Side-chain changes in a minibinder against a VgrG/Pvc8 family protein

The starting design is a 92-residue minibinder that lays its fourth strand alongside a strand of its target, a contractile injection system protein of the VgrG/Pvc8 family from Enterobacterales. All structures and binding effects described here are computed, and none has been measured.

Target sequence: MVFTCKIGRLPEQTFQVTEFSLSESLSSLFSLTLSAVSLLPSVAFEDHLGSAASLTVTRNGVKVRTVQGLLASAEQGNTDGNKTWYHFLIRPEMWIMTLNQ

Starting design: GPNVRIEEDDPEKGAEILLNRILEENKDSDDGLIRARLLVEEEDDGSLYFADIIYNKKTGTLDRKVRIVSSPDDPPGTFIIPADILQYLFLN

This is the structural model for those sequences.
């Protein structure tokens, strides 16, 4: 299986997924955290918060699952001088409505 | 307990076998959590990843953590499954 992500308006291949955690229940909105690496040394995430973000699971060239939401937060993590780790929180679109209450 | 390999060709039957074994391994749990670690093997491309599952019986919350690995490092109690079984679980 291949795991890919799309983060806001950044090109799809900007980040390579290394790990994710998906939390789901019947009684709560989903929470998706992604860890990914990029050659970008920094990103101005302010332009991308609240924009579309997704995780796609592909097997043998066929999409078998997509988790679609909005970028709720982003954090720049460690760097090794070549690549930088990034951490994303993705929440469902309905989650935005809970913040305005 | 020992590592458990699921070698069922039918992904639906394999998922049922896996779930029954996870429940048996967690039958004496006292914190309301059902835990499993899966090592997932993809025969077609040789990819490997861990999938850690935690189900909270009290809240009905299912947590799935997936980490891509370059080689197997199986702690005791790991379930070793083909990717077909994991794909079946992700579609449901």
């Amino acid at each position: 299986m291949v795991f890919t992500c799309k983060i806001g308006r950044l090109p799809e291949q900007t980040f390579q997924v290394t790990e994710f955690s998906l939390s789901e229940s019947l009684s709560s909105l989903f929470s998706l955290t992604l860890s990914a690496v990029s050659l970008l040394p920094s990103v101005a995430f302010e332009d991308h918060l609240g924009s579309a973000a997704s995780l796609t699971v592909t097997r043998n060239g066929v999409k078998v699952r997509t988790v679609q939401g909005l970028l709720a937060s982003a954090e720049q993590g460690n760097t090794d001088g070549n690549k930088t780790w990034y951490h994303f929180l993705i929440r469902p679109e309905m989650w935005i409505m809970t913040l305005n209450q | 307990g020992p590592n458990v390999r699921i070698e069922e060709d039918d992904p639906e039957k394999g998922a049922e076998i896996l779930l029954n074994r996870i429940l048996e391994e967690n039958k004496d749990s006292d914190d309301g959590l059902i835990r499993a670690r899966l090592l997932v093997e993809e025969e077609d491309d040789g990819s490997l990843y861990f999938a850690d599952i935690i189900y909270n019986k009290k809240t009905g919350t299912l947590d799935r953590k997936v980490r891509i690995v370059s080689s197997p490092d199986d702690p005791p109690g790991t379930f070793i499954i083909p990717a077909d079984i994991l794909q079946y679980l992700f579609l449901n």

Binder Leu62, Arg64, Val66 and Ile68 form backbone hydrogen bonds with target Glu24, Leu22, Phe20 and Thr18, respectively. Beside this pairing, binder Tyr49 rests against target Met1 and Phe3, while binder Glu42 and Asp84 form salt bridges with target Arg59. Each variant mutates the binder and is compared with the working design, the best so far, which at first is the starting design.

1. What happens when Val66, in the fourth strand, changes to Arg? Prediction: The calculation strongly disfavors it, and Val66 stays. Valine lies against target Phe3 and Phe20 while its backbone pairs with Phe20. With arginine, the binder cannot be placed reliably, so no new contacts can be described. A long, charged side chain probably fits poorly against these aromatic rings, where a compact, strand-forming hydrophobic residue is well suited.

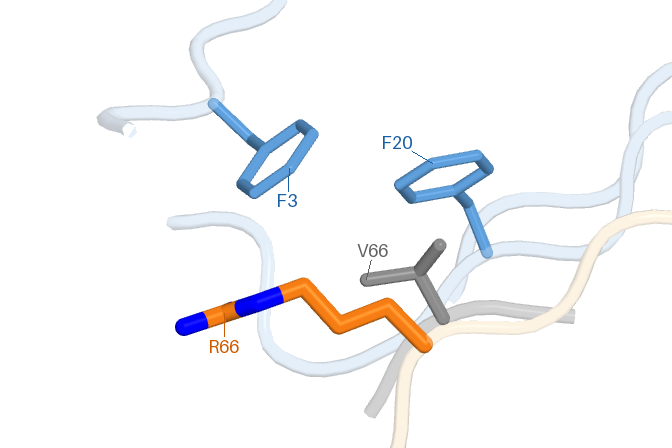
Val66 to Arg, with the old side chain in gray, the new one in orange, and target Phe3 and Phe20 in blue. In every panel, a dashed line is a polar contact in that particular model; the description keeps to bonds found in a majority of the models.

2. How does Glu42 to Asp, in the second strand, fare? Prediction: This variant is favored and becomes the working design. Aspartate keeps the salt bridge with target Arg59 and adds a hydrogen bond to the backbone of target Met1. Nearby, binder Asp44 settles against target Asn60. The shorter side chain may hold its carboxylate where it can serve both Met1 and Arg59.

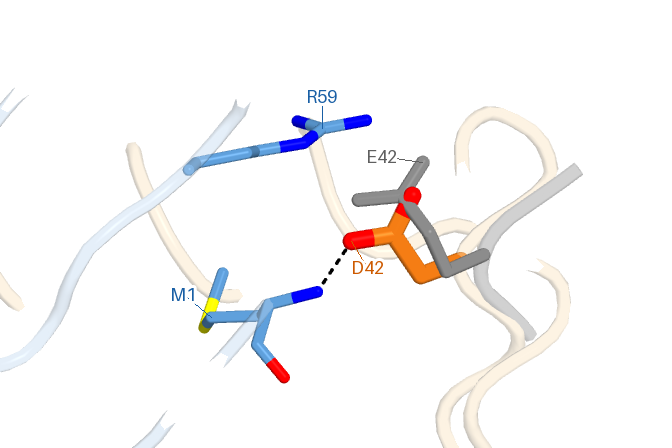
Glu42 to Asp, shown with target Met1 and Arg59.

3. What does Phe90 to Gln do in the second helix? Prediction: It is disfavored, so Phe90 remains. The backbone of Phe90 hydrogen-bonds to target Arg65, whereas glutamine makes no lasting contact. Binder Asp44, Tyr49 and Asp84 lose interactions with target Asn60, Met1 and Arg59, respectively, while binder Arg67, Ile68 and Pro72 gain them with target Glu19, Val17 and Val2. Such scattered changes suggest that the ring helps set how the binder sits.

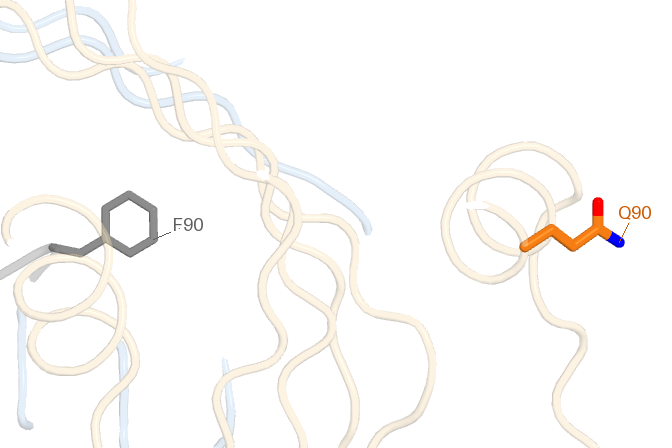
Phe90 to Gln, with the old binder overlaid on the new pose and no target residue near enough to draw.

4. What follows from Ser47 to Thr in the third strand? Prediction: The calculation is indifferent, and Ser47 is kept. Both residues hydrogen-bond to the backbone of target Met1, consistent with their shared hydroxyl group. The bond between binder Phe90 and target Arg65 disappears without evident cost.

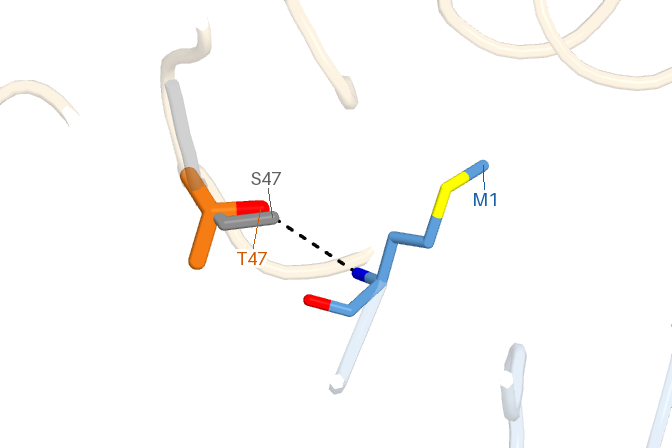
Ser47 to Thr, beside target Met1.

5. How does Arg67 to Lys, in the fourth strand, compare? Prediction: It comes out about even and is not carried forward. Arginine only grazes target Thr18 and Glu19. Lysine rests against Glu19, but binder Lys65 stops doing so. The positive charge is conserved, and one contact seems simply to replace another.

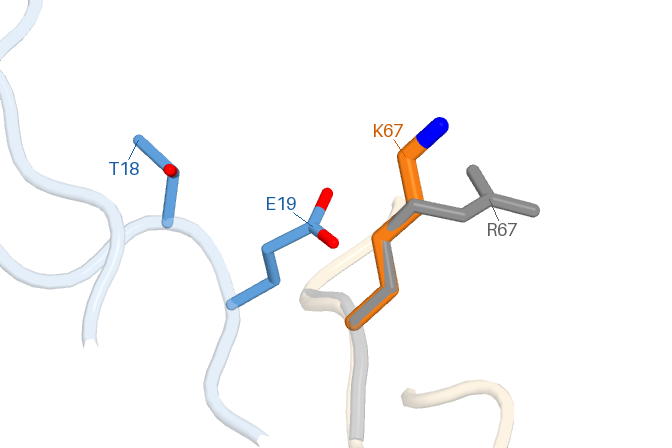
Arg67 to Lys, with target Thr18 and Glu19.

6. What is the effect of Asp42 to Trp? Prediction: The calculation disfavors this mutation, leaving Asp42 in place. Tryptophan gives up aspartate's bonds to target Met1 and Arg59 and finds no stable partner. Binder Asp44 also loses its hold on target Arg59 and Asn60. New contacts, including a salt bridge from binder Glu43 to target Arg59, do not compensate. With aspartate ahead of both glutamate and tryptophan, the position appears to suit a short acid.

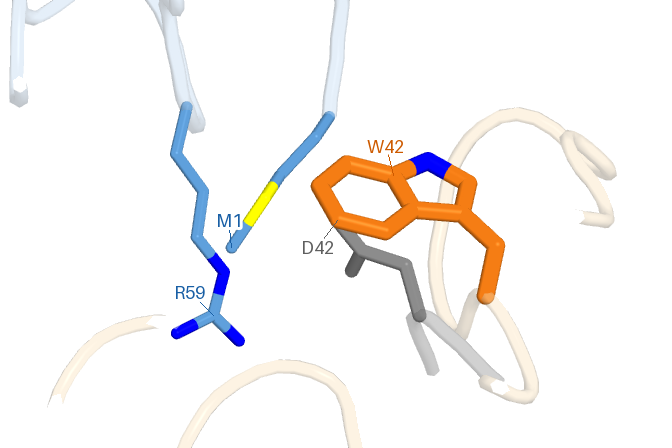
Asp42 to Trp, shown with target Met1 and Arg59.

7. What comes of Asp84 to Tyr in the second helix? Prediction: It is neither favored nor disfavored, and Asp84 stays. The salt bridge to target Arg59 gives way to a glancing contact. Binder Asp42 also loses its bridge to that arginine, and binder Ser47 its bond to target Met1. Binder Glu43 picks up a salt bridge with Arg59, which may offset these losses.

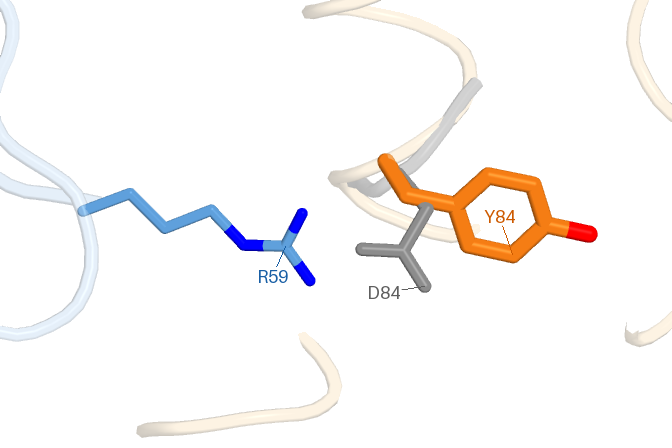
Asp84 to Tyr, beside target Arg59.

8. Where does Asn3 to Glu, in a loop, leave the design? Prediction: The result is essentially unchanged, so Asn3 is retained. Neither residue engages the target steadily. Binder Ile68 gains contact with target Val17, and binder Val69 a backbone bond with target Thr18, but these bring no predicted advantage.

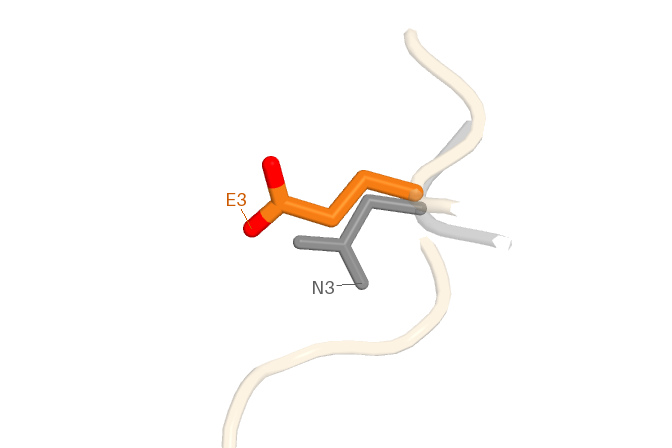
Asn3 to Glu, with no target residue close enough to show.

9. What happens with Arg64 to Met in the fourth strand? Prediction: The calculation favors it, and Met64 joins Asp42 in the working design. Arginine forms a salt bridge with target Glu24 but also sits near the positive charge of target Arg65. Methionine gives up the bridge, keeps the backbone pairing with target Leu22 and lies against target Phe20. Binder Leu91 also comes to rest on target Met1. Relief of charge repulsion, perhaps with the added nonpolar contact, plausibly outweighs the lost salt bridge.

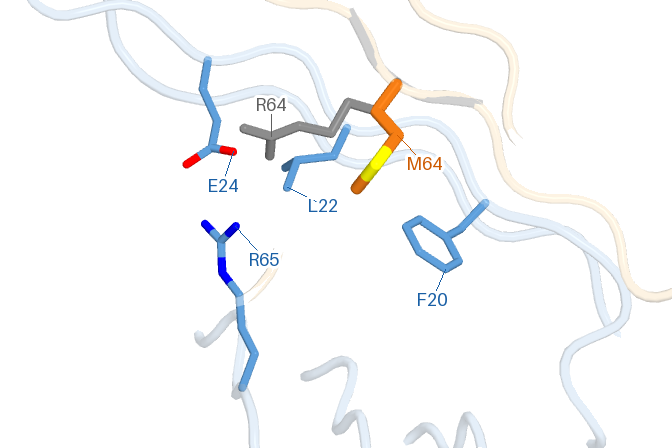
Arg64 to Met, among target Phe20, Leu22, Glu24 and Arg65.

10. How does Asp84 to Asn fare? Prediction: It is about level with the working design and is set aside. Asparagine has a similar shape but no charge, and only brushes target Arg59 where aspartate forms a salt bridge. That bridge seems dispensable, perhaps because other binder acids also reach the arginine.

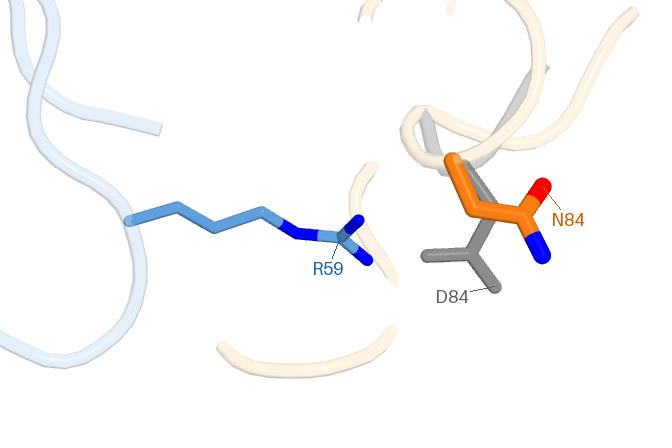
Asp84 to Asn, with target Arg59.

11. What about Asp84 to Phe? Prediction: The calculation shows no real preference, and Asp84 remains. The ring makes only marginal contact with target Arg59, and the salt bridge is gone. Binder Asp42 loses its own bridge and its packing against target Met1, and binder Tyr49 loses its hydrogen bond to Met1. As with tyrosine at this position, binder Glu43 pairs with target Arg59, suggesting that the surrounding acids can stand in for one another.

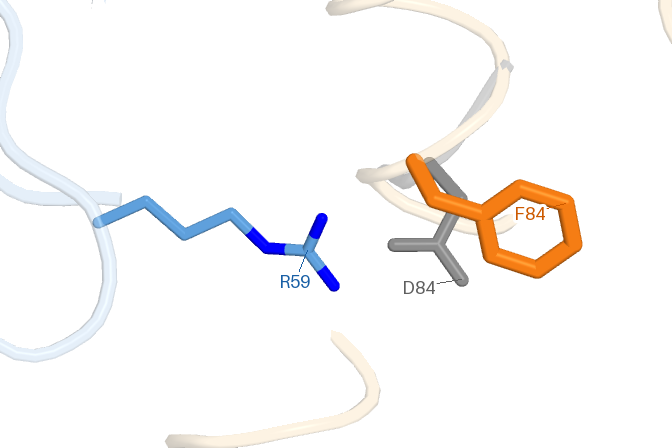
Asp84 to Phe, next to target Arg59.

12. What does Tyr49 to Phe do in the third strand? Prediction: The mutation is favored and enters the working design. Removing the hydroxyl ends a hydrogen bond to the backbone of target Met1, but the ring stays against target Met1 and Phe3. Binder Ile68 gains contact with target Val17, while binder Met64 leaves target Phe20. A wholly nonpolar ring may suit this patch because the hydroxyl's bond does not repay the cost of shedding water, though the contacts alone do not settle this.

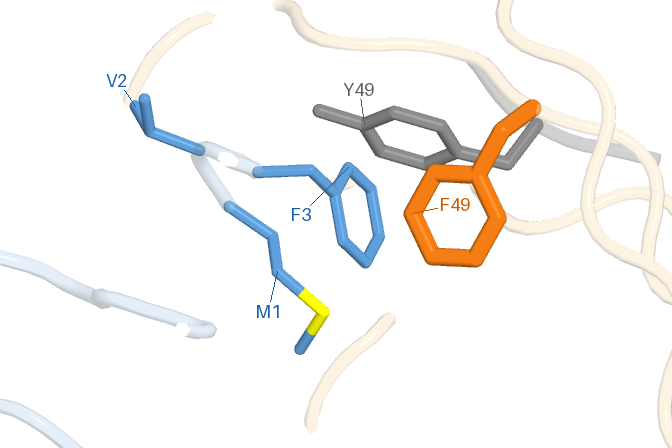
Tyr49 to Phe, with target Met1, Val2 and Phe3.

13. What is the effect of Asp45 to Glu, in a loop? Prediction: The effect is neutral, so Asp45 is kept. Both acids hydrogen-bond to the backbone of target Met1. The longer glutamate also bonds to the backbone of target Asn60 and lies against target Arg59 and Asn60, but binder Asp44 loses its contacts with those residues. The gains and losses appear to cancel.

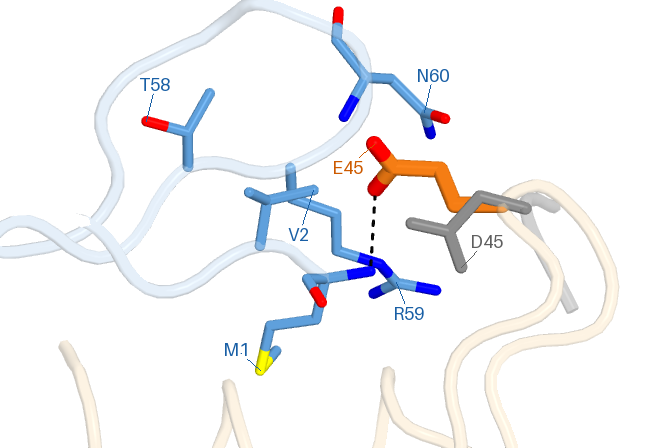
Asp45 to Glu, with target Met1, Val2, Thr58, Arg59 and Asn60.

14. How does Asp73 to Asn compare? Prediction: The calculation rates the two about equally, and Asp73 stays. This loop position has no persistent contact with the target in either form, which probably explains why its charge matters little.

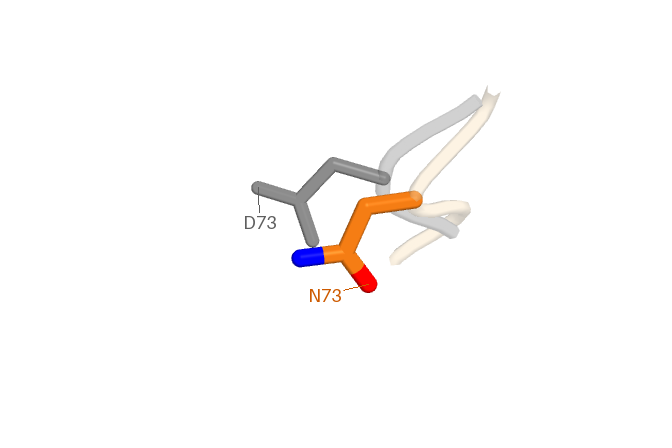
Asp73 to Asn, with no target residue within drawing range.

15. What follows from Arg21 to Ala in the first helix? Prediction: It makes no appreciable difference and is not adopted. Neither the long, charged arginine nor the small alanine holds on to the target, so the interface has no steady contact to lose here.

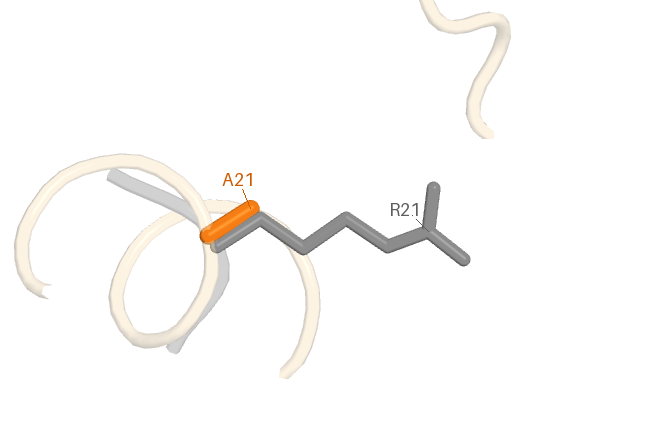
Arg21 to Ala, with no target residue near enough to appear.

16. What comes of Lys13 to Ile, also in the first helix? Prediction: The variant roughly ties with the working design, which keeps Lys13. Neither residue makes sustained contact with the target, so the added hydrophobic surface apparently finds no partner there.

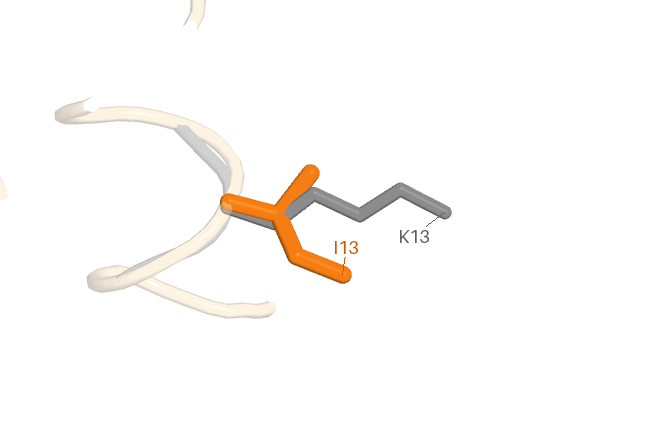
Lys13 to Ile, with no target residue close enough to draw.

17. How does Leu62 to Ile, in the fourth strand, fare? Prediction: The calculation leans neither way, and Leu62 is retained. Both residues pair with target Glu24 through the backbone, an interaction that seems insensitive to where the side chain branches.

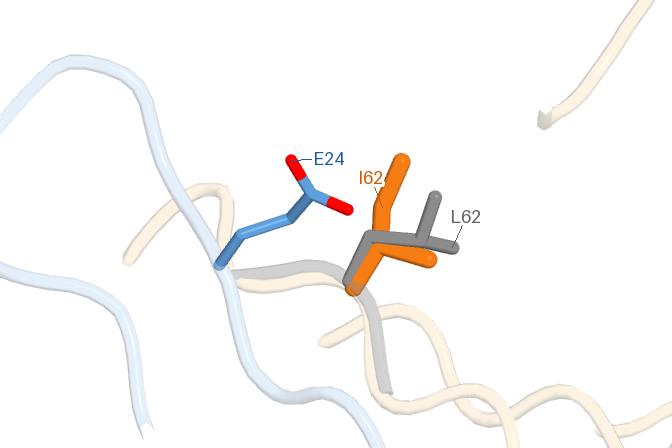
Leu62 to Ile, beside target Glu24.

The best design overall carries Glu42 to Asp, Tyr49 to Phe and Arg64 to Met. The calculation strongly favors it over the starting design and models its interface with confidence.

Final design: GPNVRIEEDDPEKGAEILLNRILEENKDSDDGLIRARLLVEDEDDGSLFFADIIYNKKTGTLDMKVRIVSSPDDPPGTFIIPADILQYLFLN

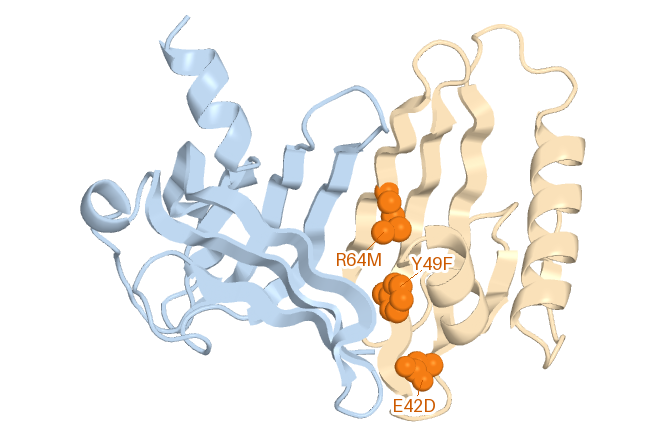
The whole final complex, with the target in pale blue, the binder in pale orange and the side chains that differ from the start as orange spheres.

Against this target, the predictions favor a binder strand that pairs through positions 62, 64, 66 and 68 with the target backbone from Thr18 to Glu24. They prefer nonpolar side chains beside that pairing: valine at binder position 66 against target Phe3 and Phe20, phenylalanine at 49 against target Met1 and Phe3, and uncharged methionine at 64. They also favor a short acid at binder position 42, within an acidic cluster facing target Met1, Arg59 and Asn60, and phenylalanine over glutamine at 90.

Binder position 84 tolerates the loss of its charge, and the mutations tried away from the interface make little predicted difference. The binder choices to avoid are arginine at 66 against the aromatic patch, a positive charge at 64 near target Arg65, and a bulky ring in place of the acid at 42.